# An antibody Fv against major sperm protein, substitution by substitution

Let's begin with the surface our binder covered on major sperm protein isoform alpha, from Rhabditida. It was mostly β-strands and adjoining loops, with some helix at one side, and it mixed exposed hydrophobic side chains with charged ones. All the structures and outcomes I'll describe came from modelling, and none has been tested by experiment.

Here is the target: MAQSVPPGDINTQPSQKIVFNAPYDDKHTYHIKITNAGGRRIGWAIKTTNMRRLSVDPPCGVLDPKEKVLMAVSCDTFNAATEDLNNDRITIEWTNTPDGAAKQFRREWFQGDGMVRRKNLPIEYNL

And here is the starting antibody Fv: VH: QVQLVQSGAEVKKPGASVKVSCKASGYNFTDYFMHWVRQAPGQRPEWMGWIYAEDGLTKYSQKFQDRVNLTRDTSASTVFMELINLRFEDTAIYYCIRRHADNPWGQGTLVTVSS VL: EIVLTQSPLSLPVTLGQPASISCRSSQDLSDLAGQSYLNWFQQRPGQSPRRLIYKGSIRDSGVPDRFSGSGSGTDFTLRISRVEAEDIGVYYCMQSLTTEFTFGQGTRLEIK

Co-folded model of the target and the binder:
């Protein structure tokens, strides 16, 4: 049984929320800079609450200490008058990579006994 | 609407260098990565590297890291790809591609290396 | 590095007949939600590549419905239900799971 060490911190820019602005009759893209602020290589991945409206690119990756990635969050067109604007978010998940692993994302890293940390970035839709 | 407009075709001799420009419009230039790929005749497109427009951070493929340099001029919304010590096998069409969303491509720049 | 292997590399077809192109990845291209980050591009003679399909099966805007993508994980297929003359060109698969782009060798589609 491997001893699980918690992953270090990440920093995100923006740190609090993602804001999209009206009108929503055209696609919008906003970018999140994710930085590995810890001392170990991490695997990271994104989950979204609304996979029809929201998409991300890239959806996952590997970051060495101090390394960064720009991750795009896109919002497709939708009818703001009829659809729920509350409770959308992206969730950044990350975990330490196994010792000796190649620098390529593997979803198995999130399925084992290792600790997974999470950070939510709520989506705000200005009208 | 996003447009990536590249500089015109170049003819170079072996040992020379080439610098290809890619001028972006229709989006916030500093928020995106710009990728460069090339396509030699009859070959698959081949990734060369990317540059992050905000801070100039780059990553290069192992094959090109000793010969390629990516830079940008944020005031002109333009990315530059420089390839040095040209060889005959560097004859290709070079493309810039904005990463994220719909991945628009520039129109391509033919670089011909000949004696 | 992720390697994409296409088959066949050359595909002669008769107009109006279906065509299928296969792409195999050396690694699983899925995110945690099971979405596959495999794209299909069409390159007509003398043109830059145009994306047809993303996330394995979603058609880009303006792409005719005779094009479809299927598969997941490591094995993917592009299908043209009825080949038309304008479909002549080279078709590439490309992965976008990572921050680097990786392309297959291409499949040259031509009319018999």
């Amino acid at each position: 049984m491997a001893q699980s060490v918690p992953p270090g911190d990440i920093n995100t820019q923006p740190s609090q929320k993602i804001v999209f602005n009206a009108p929503y009759d055209d696609k919008h893209t906003y970018h999140i800079k994710i930085t590995n602020a810890g001392g170990r290589r991490i695997g990271w991945a994104i989950k979204t609450t609304n996979m029809r409206r929201l998409s991300v690119d890239p959806p996952c990756g590997v970051l060495d200490p101090k390394e960064k990635v720009l991750m795009a969050v896109s919002c497709d067109t939708f009818n703001a008058a009829t659809e729920d604007l509350n409770n959308d978010r992206i969730t950044i998940e990350w975990t330490n990579t196994p010792d000796g692993a190649a620098k390529q994302f593997r979803r198995e890293w999130f399925q084992g006994d290792g600790m997974v940390r999470r950070k939510n970035l709520p989506i705000e839709y200005n009208l | 609407q996003v447009q990536l407009v590249q500089s015109g075709a170049e003819v170079k001799k072996p040992g020379a260098s080439v610098k290809v420009s890619c001028k972006a419009s229709g989006y916030n230039f500093t928020d995106y990565f710009m990728h460069w790929v090339r396509q030699a005749p009859g070959q698959r497109p081949e990734w060369m590297g990317w540059i992050y427009a905000e801070d100039g951070l780059t990553k290069y493929s192992q094959k090109f890291q000793d010969r390629v340099n990516l830079t940008r001029d944020t005031s002109a919304s333009t990315v530059f790809m420089e390839l040095i010590n040209l060889r005959f096998e560097d004859t290709a069409i070079y493309y810039c591609i904005r990463r994220h969303a719909d991945n628009p491509w520039g129109q391509g720049t033919l670089v011909t290396v000949s004696s | 590095e992720i390697v994409l292997t296409q088959s066949p590399l050359s595909l002669p077809v008769t107009l109006g007949q279906p065509a299928s192109i296969s792409c195999r990845s050396s690694q699983d291209l899925s995110d945690l939600a099971g979405q596959s980050y495999l794209n299909w591009f069409q390159q007509r003679p003398g043109q830059s590549p145009r994306r047809l399909i993303y996330k394995g099966s979603i058609r880009d805007s303006g792409v005719p419905d005779r094009f479809s993508g299927s598969g997941s994980g490591t094995d993917f297929t592009l299908r043209i239900s009825r080949v038309e003359a304008e479909d002549i060109g080279v078709y590439y698969c490309m992965q976008s799971l990572t921050t680097e782009f990786t392309f297959g060798q291409g499949t040259r589609l031509e009319i018999k």

I'll prefix heavy-chain residues with H: and light-chain residues with L:, so anything without a prefix belongs to the target. Numbering runs sequentially along each chain and follows no antibody scheme.

At the start, the heavy chain covered T29, H31, D57, L70 and A72. The light chain lay across P58, P59 and C60, and its first CDR loop reached A45, K47, M51, Q104, R107 and F110. Each round was built on and compared with the leading design at that point, which I'll call the baseline.

## Round 1: L:L32D

Variant L:L32D was predicted to be strongly affinity-lowering. The leucine, in CDR-L1, had rested against A45, K47, R107 and F110, and with aspartate the binder could not be placed reliably. You might expect an acid to suit those basic neighbours, but lysine and arginine also have long hydrocarbon stems. My inference is that this patch needed nonpolar cover. The baseline stood.

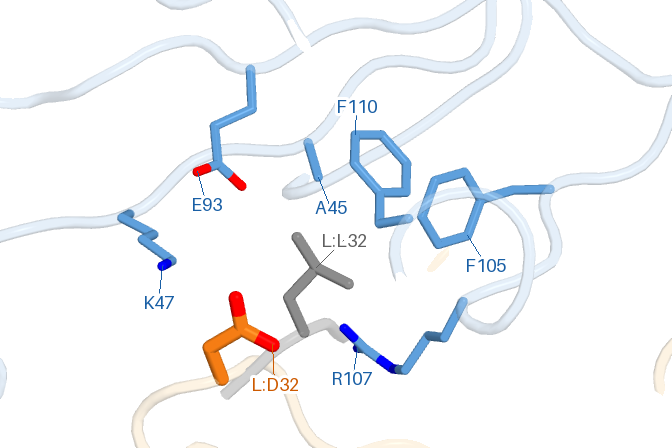
L:L32D beside A45, K47, R107 and F110, with the old side chain in gray, the new one in orange and target residues in blue. Each close-up shows one of several predicted models, with close polar atoms joined by dashes; a bond that most other predictions lack is treated as absent in the text.

## Round 2: H:D55Y/L:S30N/L:Y37I

The predicted effect of H:D55Y/L:S30N/L:Y37I on binding was a large reduction. In CDR-H2, H:D55 had grazed K68, whereas the tyrosine found no lasting partner. In CDR-L1, L:N30 met R107 more fully than the serine had, and L:I37 kept the tyrosine's contact with P59. Elsewhere, L:D28 came close to E108, potentially a repulsive pairing. We can't assign the loss to any one substitution, and none was kept.

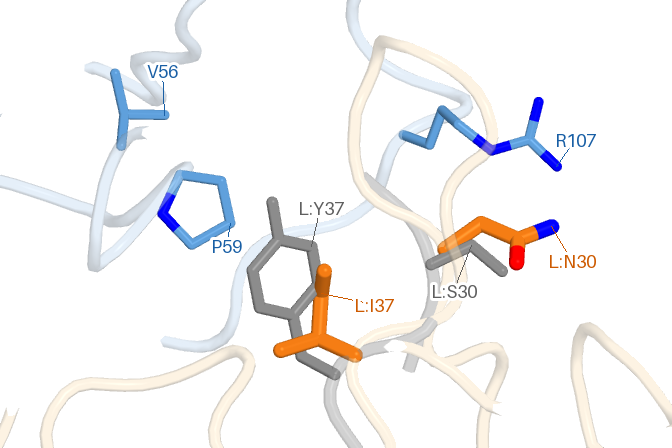
L:Y37I and L:S30N, shown with target V56, P59 and R107.

## Round 3: H:F33L/H:Y52G/H:A101P

For the binder carrying H:F33L/H:Y52G/H:A101P, modelled association was favored over the baseline. Both aromatic rings had leaned on L70. Now H:L33, in CDR-H1, reached H31 as well as L70, while H:G52, in CDR-H2, hardly met L70. In CDR-H3, the proline settled against K27, where alanine had only brushed T29 and S74.

Notice the neighbours, too: H:W50 and H:L57 gained contact with L70, and H:K59 formed a salt bridge with E67. Removing bulk may have let CDR-H2 sit closer, but the credit belongs to the set, which became the baseline.

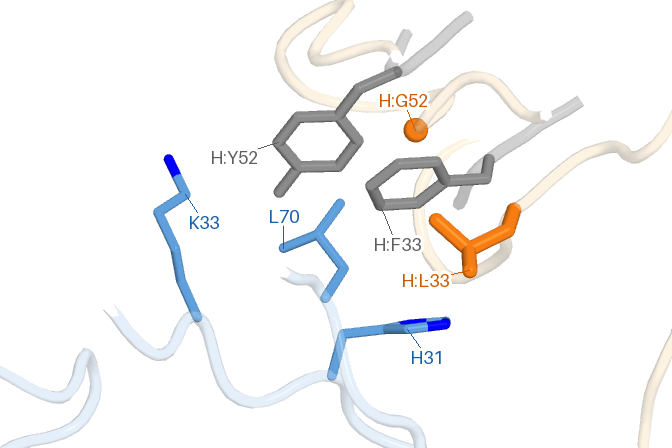
H:F33L and H:Y52G, shown with target H31, K33 and L70.

## Round 4: L:L97I

Judged against this baseline, L:L97I conferred diminished predicted binding. The CDR-L3 leucine had contacted C60, and isoleucine touched both C60 and P59, so the contacts don't explain the loss. Perhaps branching nearer the backbone suited the loop less well. Leucine stayed.

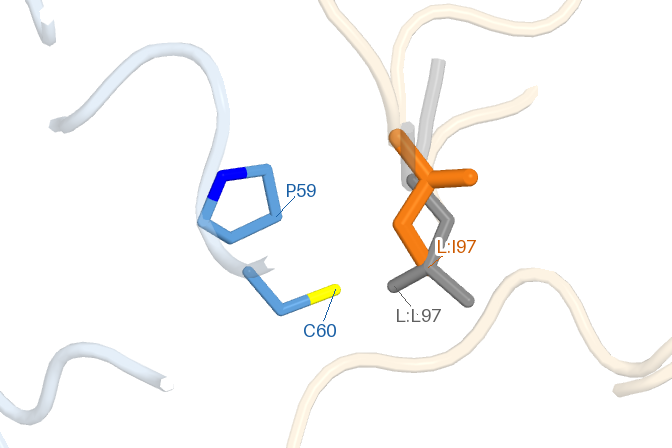
L:L97I beside target P59 and C60.

## Round 5: L:L32W

Variant L:L32W came out as strongly affinity-lowering in the prediction. Leucine's seat among A45, K47, R107 and F110 gave way to a complex with no dependable arrangement. Tryptophan offers plenty of nonpolar surface, so, taken with the aspartate result, this suggested that size and shape mattered here as well as hydrophobicity. We kept leucine.

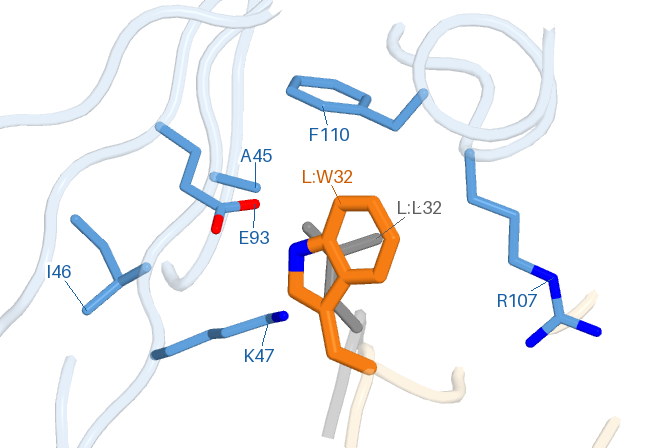
L:L32W amid target A45, K47, R107 and F110.

## Round 6: L:D28W

The computed effect of L:D28W on binding was a large reduction. This CDR-L1 aspartate had only skimmed R107, yet with tryptophan the model could not settle on a binding geometry. So faint a contact hardly accounts for that. The acid may have offered longer-range attraction to the arginine, or the big ring may have disturbed the loop. Aspartate remained.

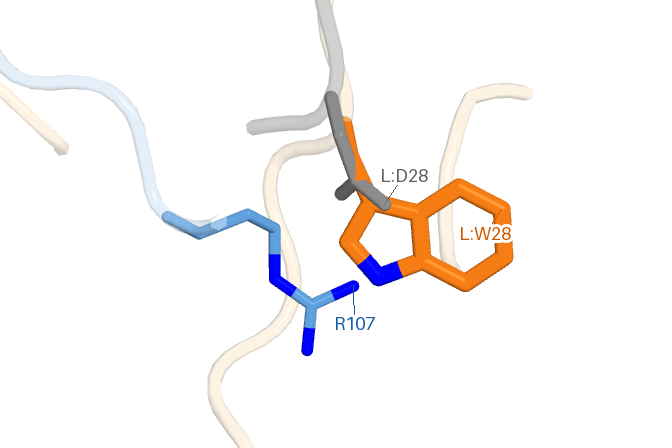
L:D28W next to target R107.

## Round 7: L:A33L

With L:A33L, predicted association was favored over the baseline. Alanine, in CDR-L1, had scarcely reached M51, while leucine lay against both M51 and K47. Along the same loop, L:Q27 gained a hydrogen bond to the F105 backbone. The longer side chain plausibly filled spare room between the methionine and the lysine's stem. It was carried into the baseline.

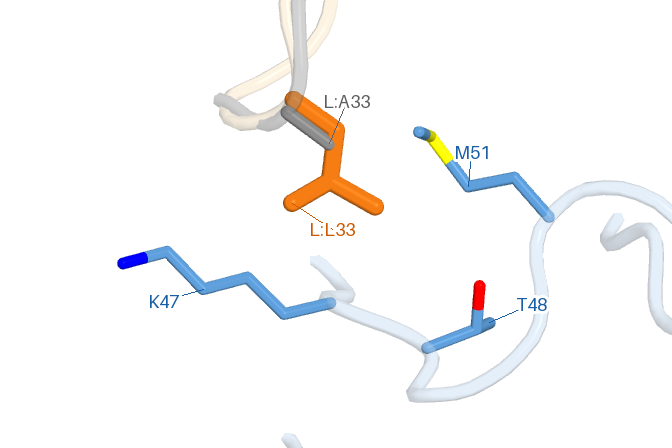
L:A33L with target K47, T48 and M51.

## Round 8: H:H100M

Relative to that baseline, H:H100M conferred improved predicted binding. The CDR-H3 histidine had contacted D57, A72 and S74, with a hydrogen bond to S74. Methionine gave up that bond and lay along S55, D57 and A72. Meanwhile L:K55 gained a hydrogen bond to S55, although H:R99 lost packing against D57 and L:D31 lost it against P59. A flexible, uncharged side chain may simply have fitted these strands better. Methionine joined the baseline.

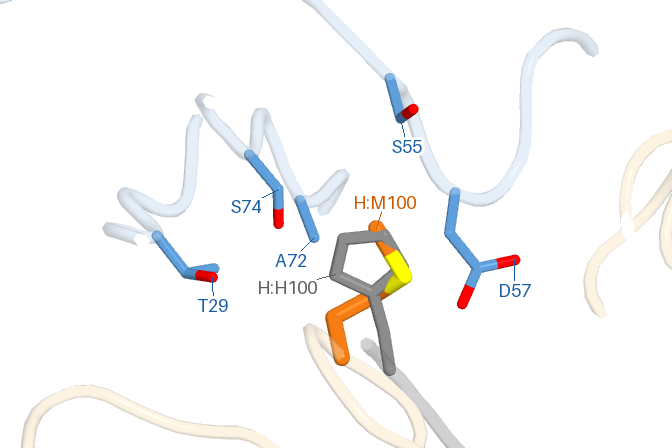
H:H100M among target S55, D57, A72 and S74.

## Round 9: H:L57D

Variant H:L57D was modelled as affinity-lowering. The CDR-H2 leucine had covered K68 and L70. Aspartate made salt bridges with K33 and K68 but left L70, and H:W50 lost its contact with V69. Exposed ion pairs must compete with water, and these apparently did not repay the lost hydrophobic contact. Leucine was retained.

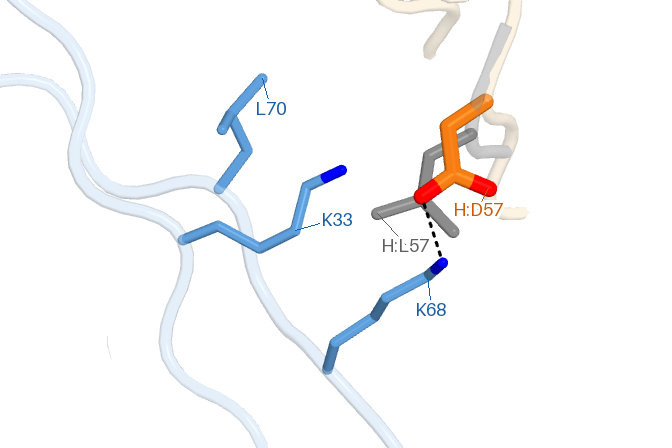
H:L57D near target K33, K68 and L70.

## Round 10: H:L33K

The expected effect of H:L33K on binding was a reduction. Like leucine, lysine contacted H31 and L70, and it added a hydrogen bond to the L70 backbone. The contacts alone therefore don't explain the result, though partly burying a charge may have carried a cost. The baseline was unchanged.

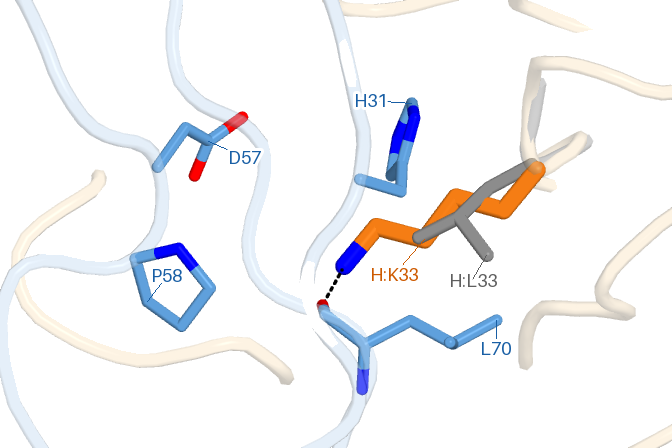
H:L33K with target H31, D57, P58 and L70.

## Round 11: H:D31E

For the binder carrying H:D31E, computed association was about on par with the baseline. This CDR-H1 residue hydrogen-bonded to target H31 through its own backbone, both before and after. Lengthening the side chain had little reason to affect such a bond, and aspartate stayed.

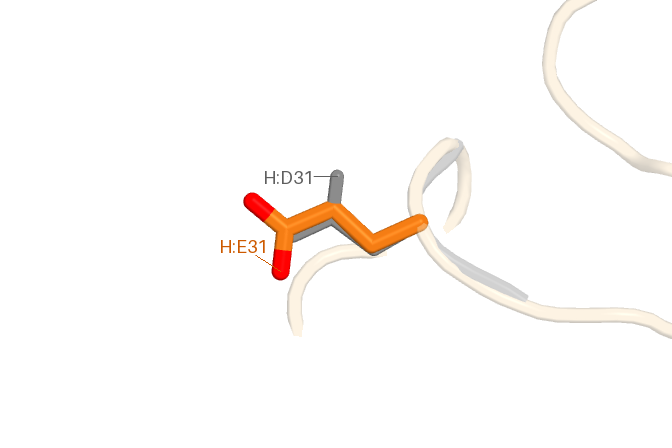
H:D31E, with no target residue close enough to be drawn.

## Round 12: H:D31E/H:L33K/L:T99E

Against the baseline, H:D31E/H:L33K/L:T99E conferred essentially no change in predicted binding. H:E31 preserved the backbone bond to H31, and H:K33 again contacted H31 and L70 and bonded to the L70 backbone. In CDR-L3, glutamate only brushed P58 and V69, as threonine had. H:K59 gained packing against E67 and a hydrogen bond to the K68 backbone.

Remember that H:L33K alone had been unfavorable. Something in this combination may have offset it, but L:T99E was never tried alone, so I can't credit it. The set was not adopted.

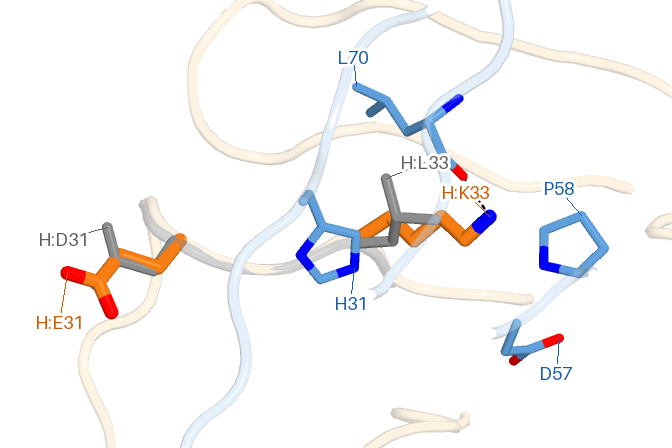
H:L33K and H:D31E, shown with target H31, D57, P58 and L70.

## Round 13: L:Q35F

Variant L:Q35F was predicted to be sharply affinity-lowering. Glutamine and phenylalanine both contacted M51 from CDR-L1, but the bond from L:Q27 to the F105 backbone disappeared. A ring beside methionine is often favorable, so I suspect this one shifted the loop, at a cost farther along. Glutamine was kept.

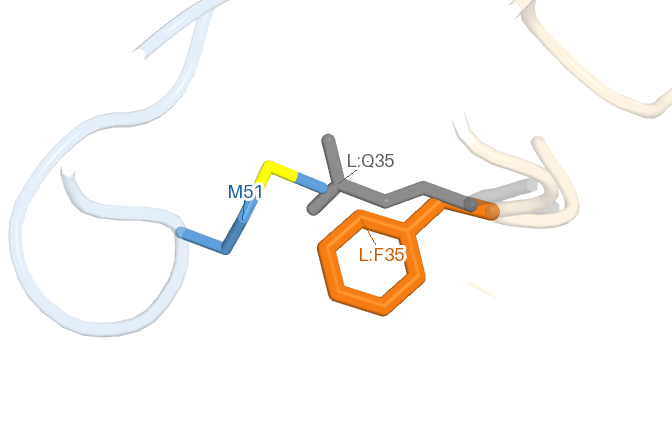
L:Q35F beside target M51.

## Round 14: H:D31I

The modelled effect of H:D31I on binding was roughly neutral. Isoleucine removed the charge and added a branched hydrocarbon, yet the backbone bond to H31 persisted. Again the side chain seemed to contribute little, and the baseline held.

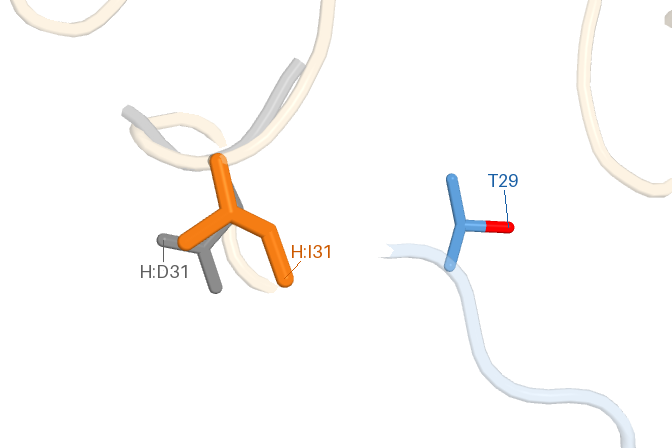
H:D31I with target T29.

## Round 15: H:M100R

With H:M100R, predicted association was strongly disfavored relative to the baseline. Methionine had lain against S55, D57 and A72. Arginine hydrogen-bonded to S55 and S74 and touched D57, but without a salt bridge, and it lost A72. The L:E1 backbone gained a bond to Q104, while L:Q27 lost its bond to F105.

Both histidine and arginine had thus made hydrogen bonds here and fared worse than methionine, suggesting that nonpolar fit counted for more. Methionine stayed.

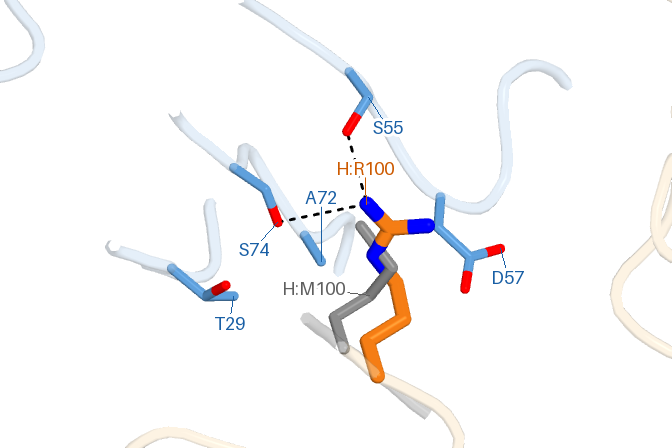
H:M100R among target S55, D57, A72 and S74.

## Round 16: H:D31G

Judged against the baseline, H:D31G conferred no appreciable change in expected binding. Even with the side chain gone, the backbone bond to H31 survived, as it had with glutamate and isoleucine. Aspartate remained in place.

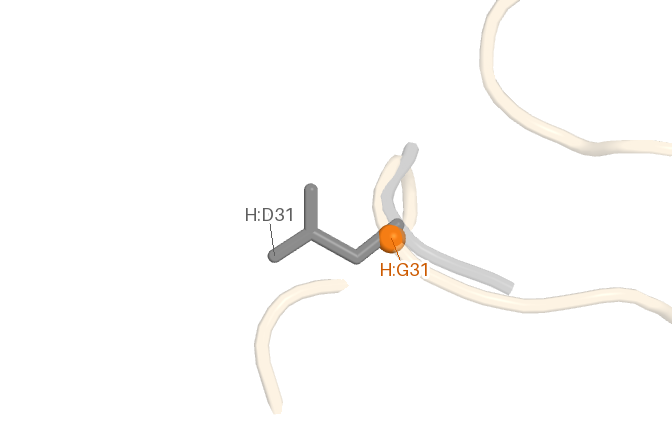
H:D31G, with no target residue near enough to appear.

## The resulting design

The best design overall was the baseline from round 8, carrying H:F33L/H:Y52G/H:H100M/H:A101P/L:A33L. It was predicted to bind far better than the starting Fv, and its interface was modelled with confidence.

Here is its sequence: VH: QVQLVQSGAEVKKPGASVKVSCKASGYNFTDYLMHWVRQAPGQRPEWMGWIGAEDGLTKYSQKFQDRVNLTRDTSASTVFMELINLRFEDTAIYYCIRRMPDNPWGQGTLVTVSS VL: EIVLTQSPLSLPVTLGQPASISCRSSQDLSDLLGQSYLNWFQQRPGQSPRRLIYKGSIRDSGVPDRFSGSGSGTDFTLRISRVEAEDIGVYYCMQSLTTEFTFGQGTRLEIK

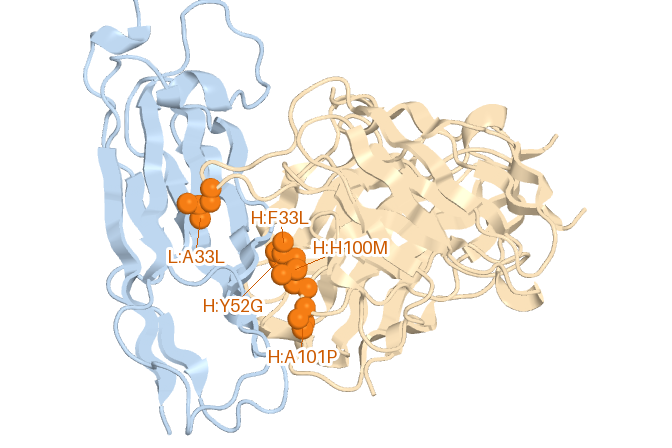
The whole final complex, with the target in pale blue, the binder in pale orange and the side chains that differ from the start as orange spheres.

## What this target wants from a binder

So what did the predictions favor? Chiefly, medium-sized nonpolar side chains. In the light chain, that meant leucine at L:32 against A45, K47 and F110, at L:33 against K47, T48 and M51, and at L:97 against C60. In the heavy chain, it meant methionine at H:100 across S55, D57 and A72, with H:L33, H:L57 and H:W50 gathered around L70. H:G52 and H:P101 belonged to the favored design, though neither was tested alone.

Polar contacts accompanied these patches. The final model had salt bridges from H:R99 to D57, H:D55 to K33, H:K59 to E67 and L:D28 to R107, and hydrogen bonds from L:Q27 to F105 and R106 and from L:K55 to L54 and S55. H:31 bonded through its backbone and tolerated every replacement tried.

The predictions argued against large aromatics at L:28, L:32 and L:35, and against isoleucine at L:97. They also disfavored putting a charge at L:32, H:57 or H:100, or at H:33 on its own, even where new polar bonds formed. On this surface, they favored keeping the hydrophobic patches covered with side chains of the right size and shape.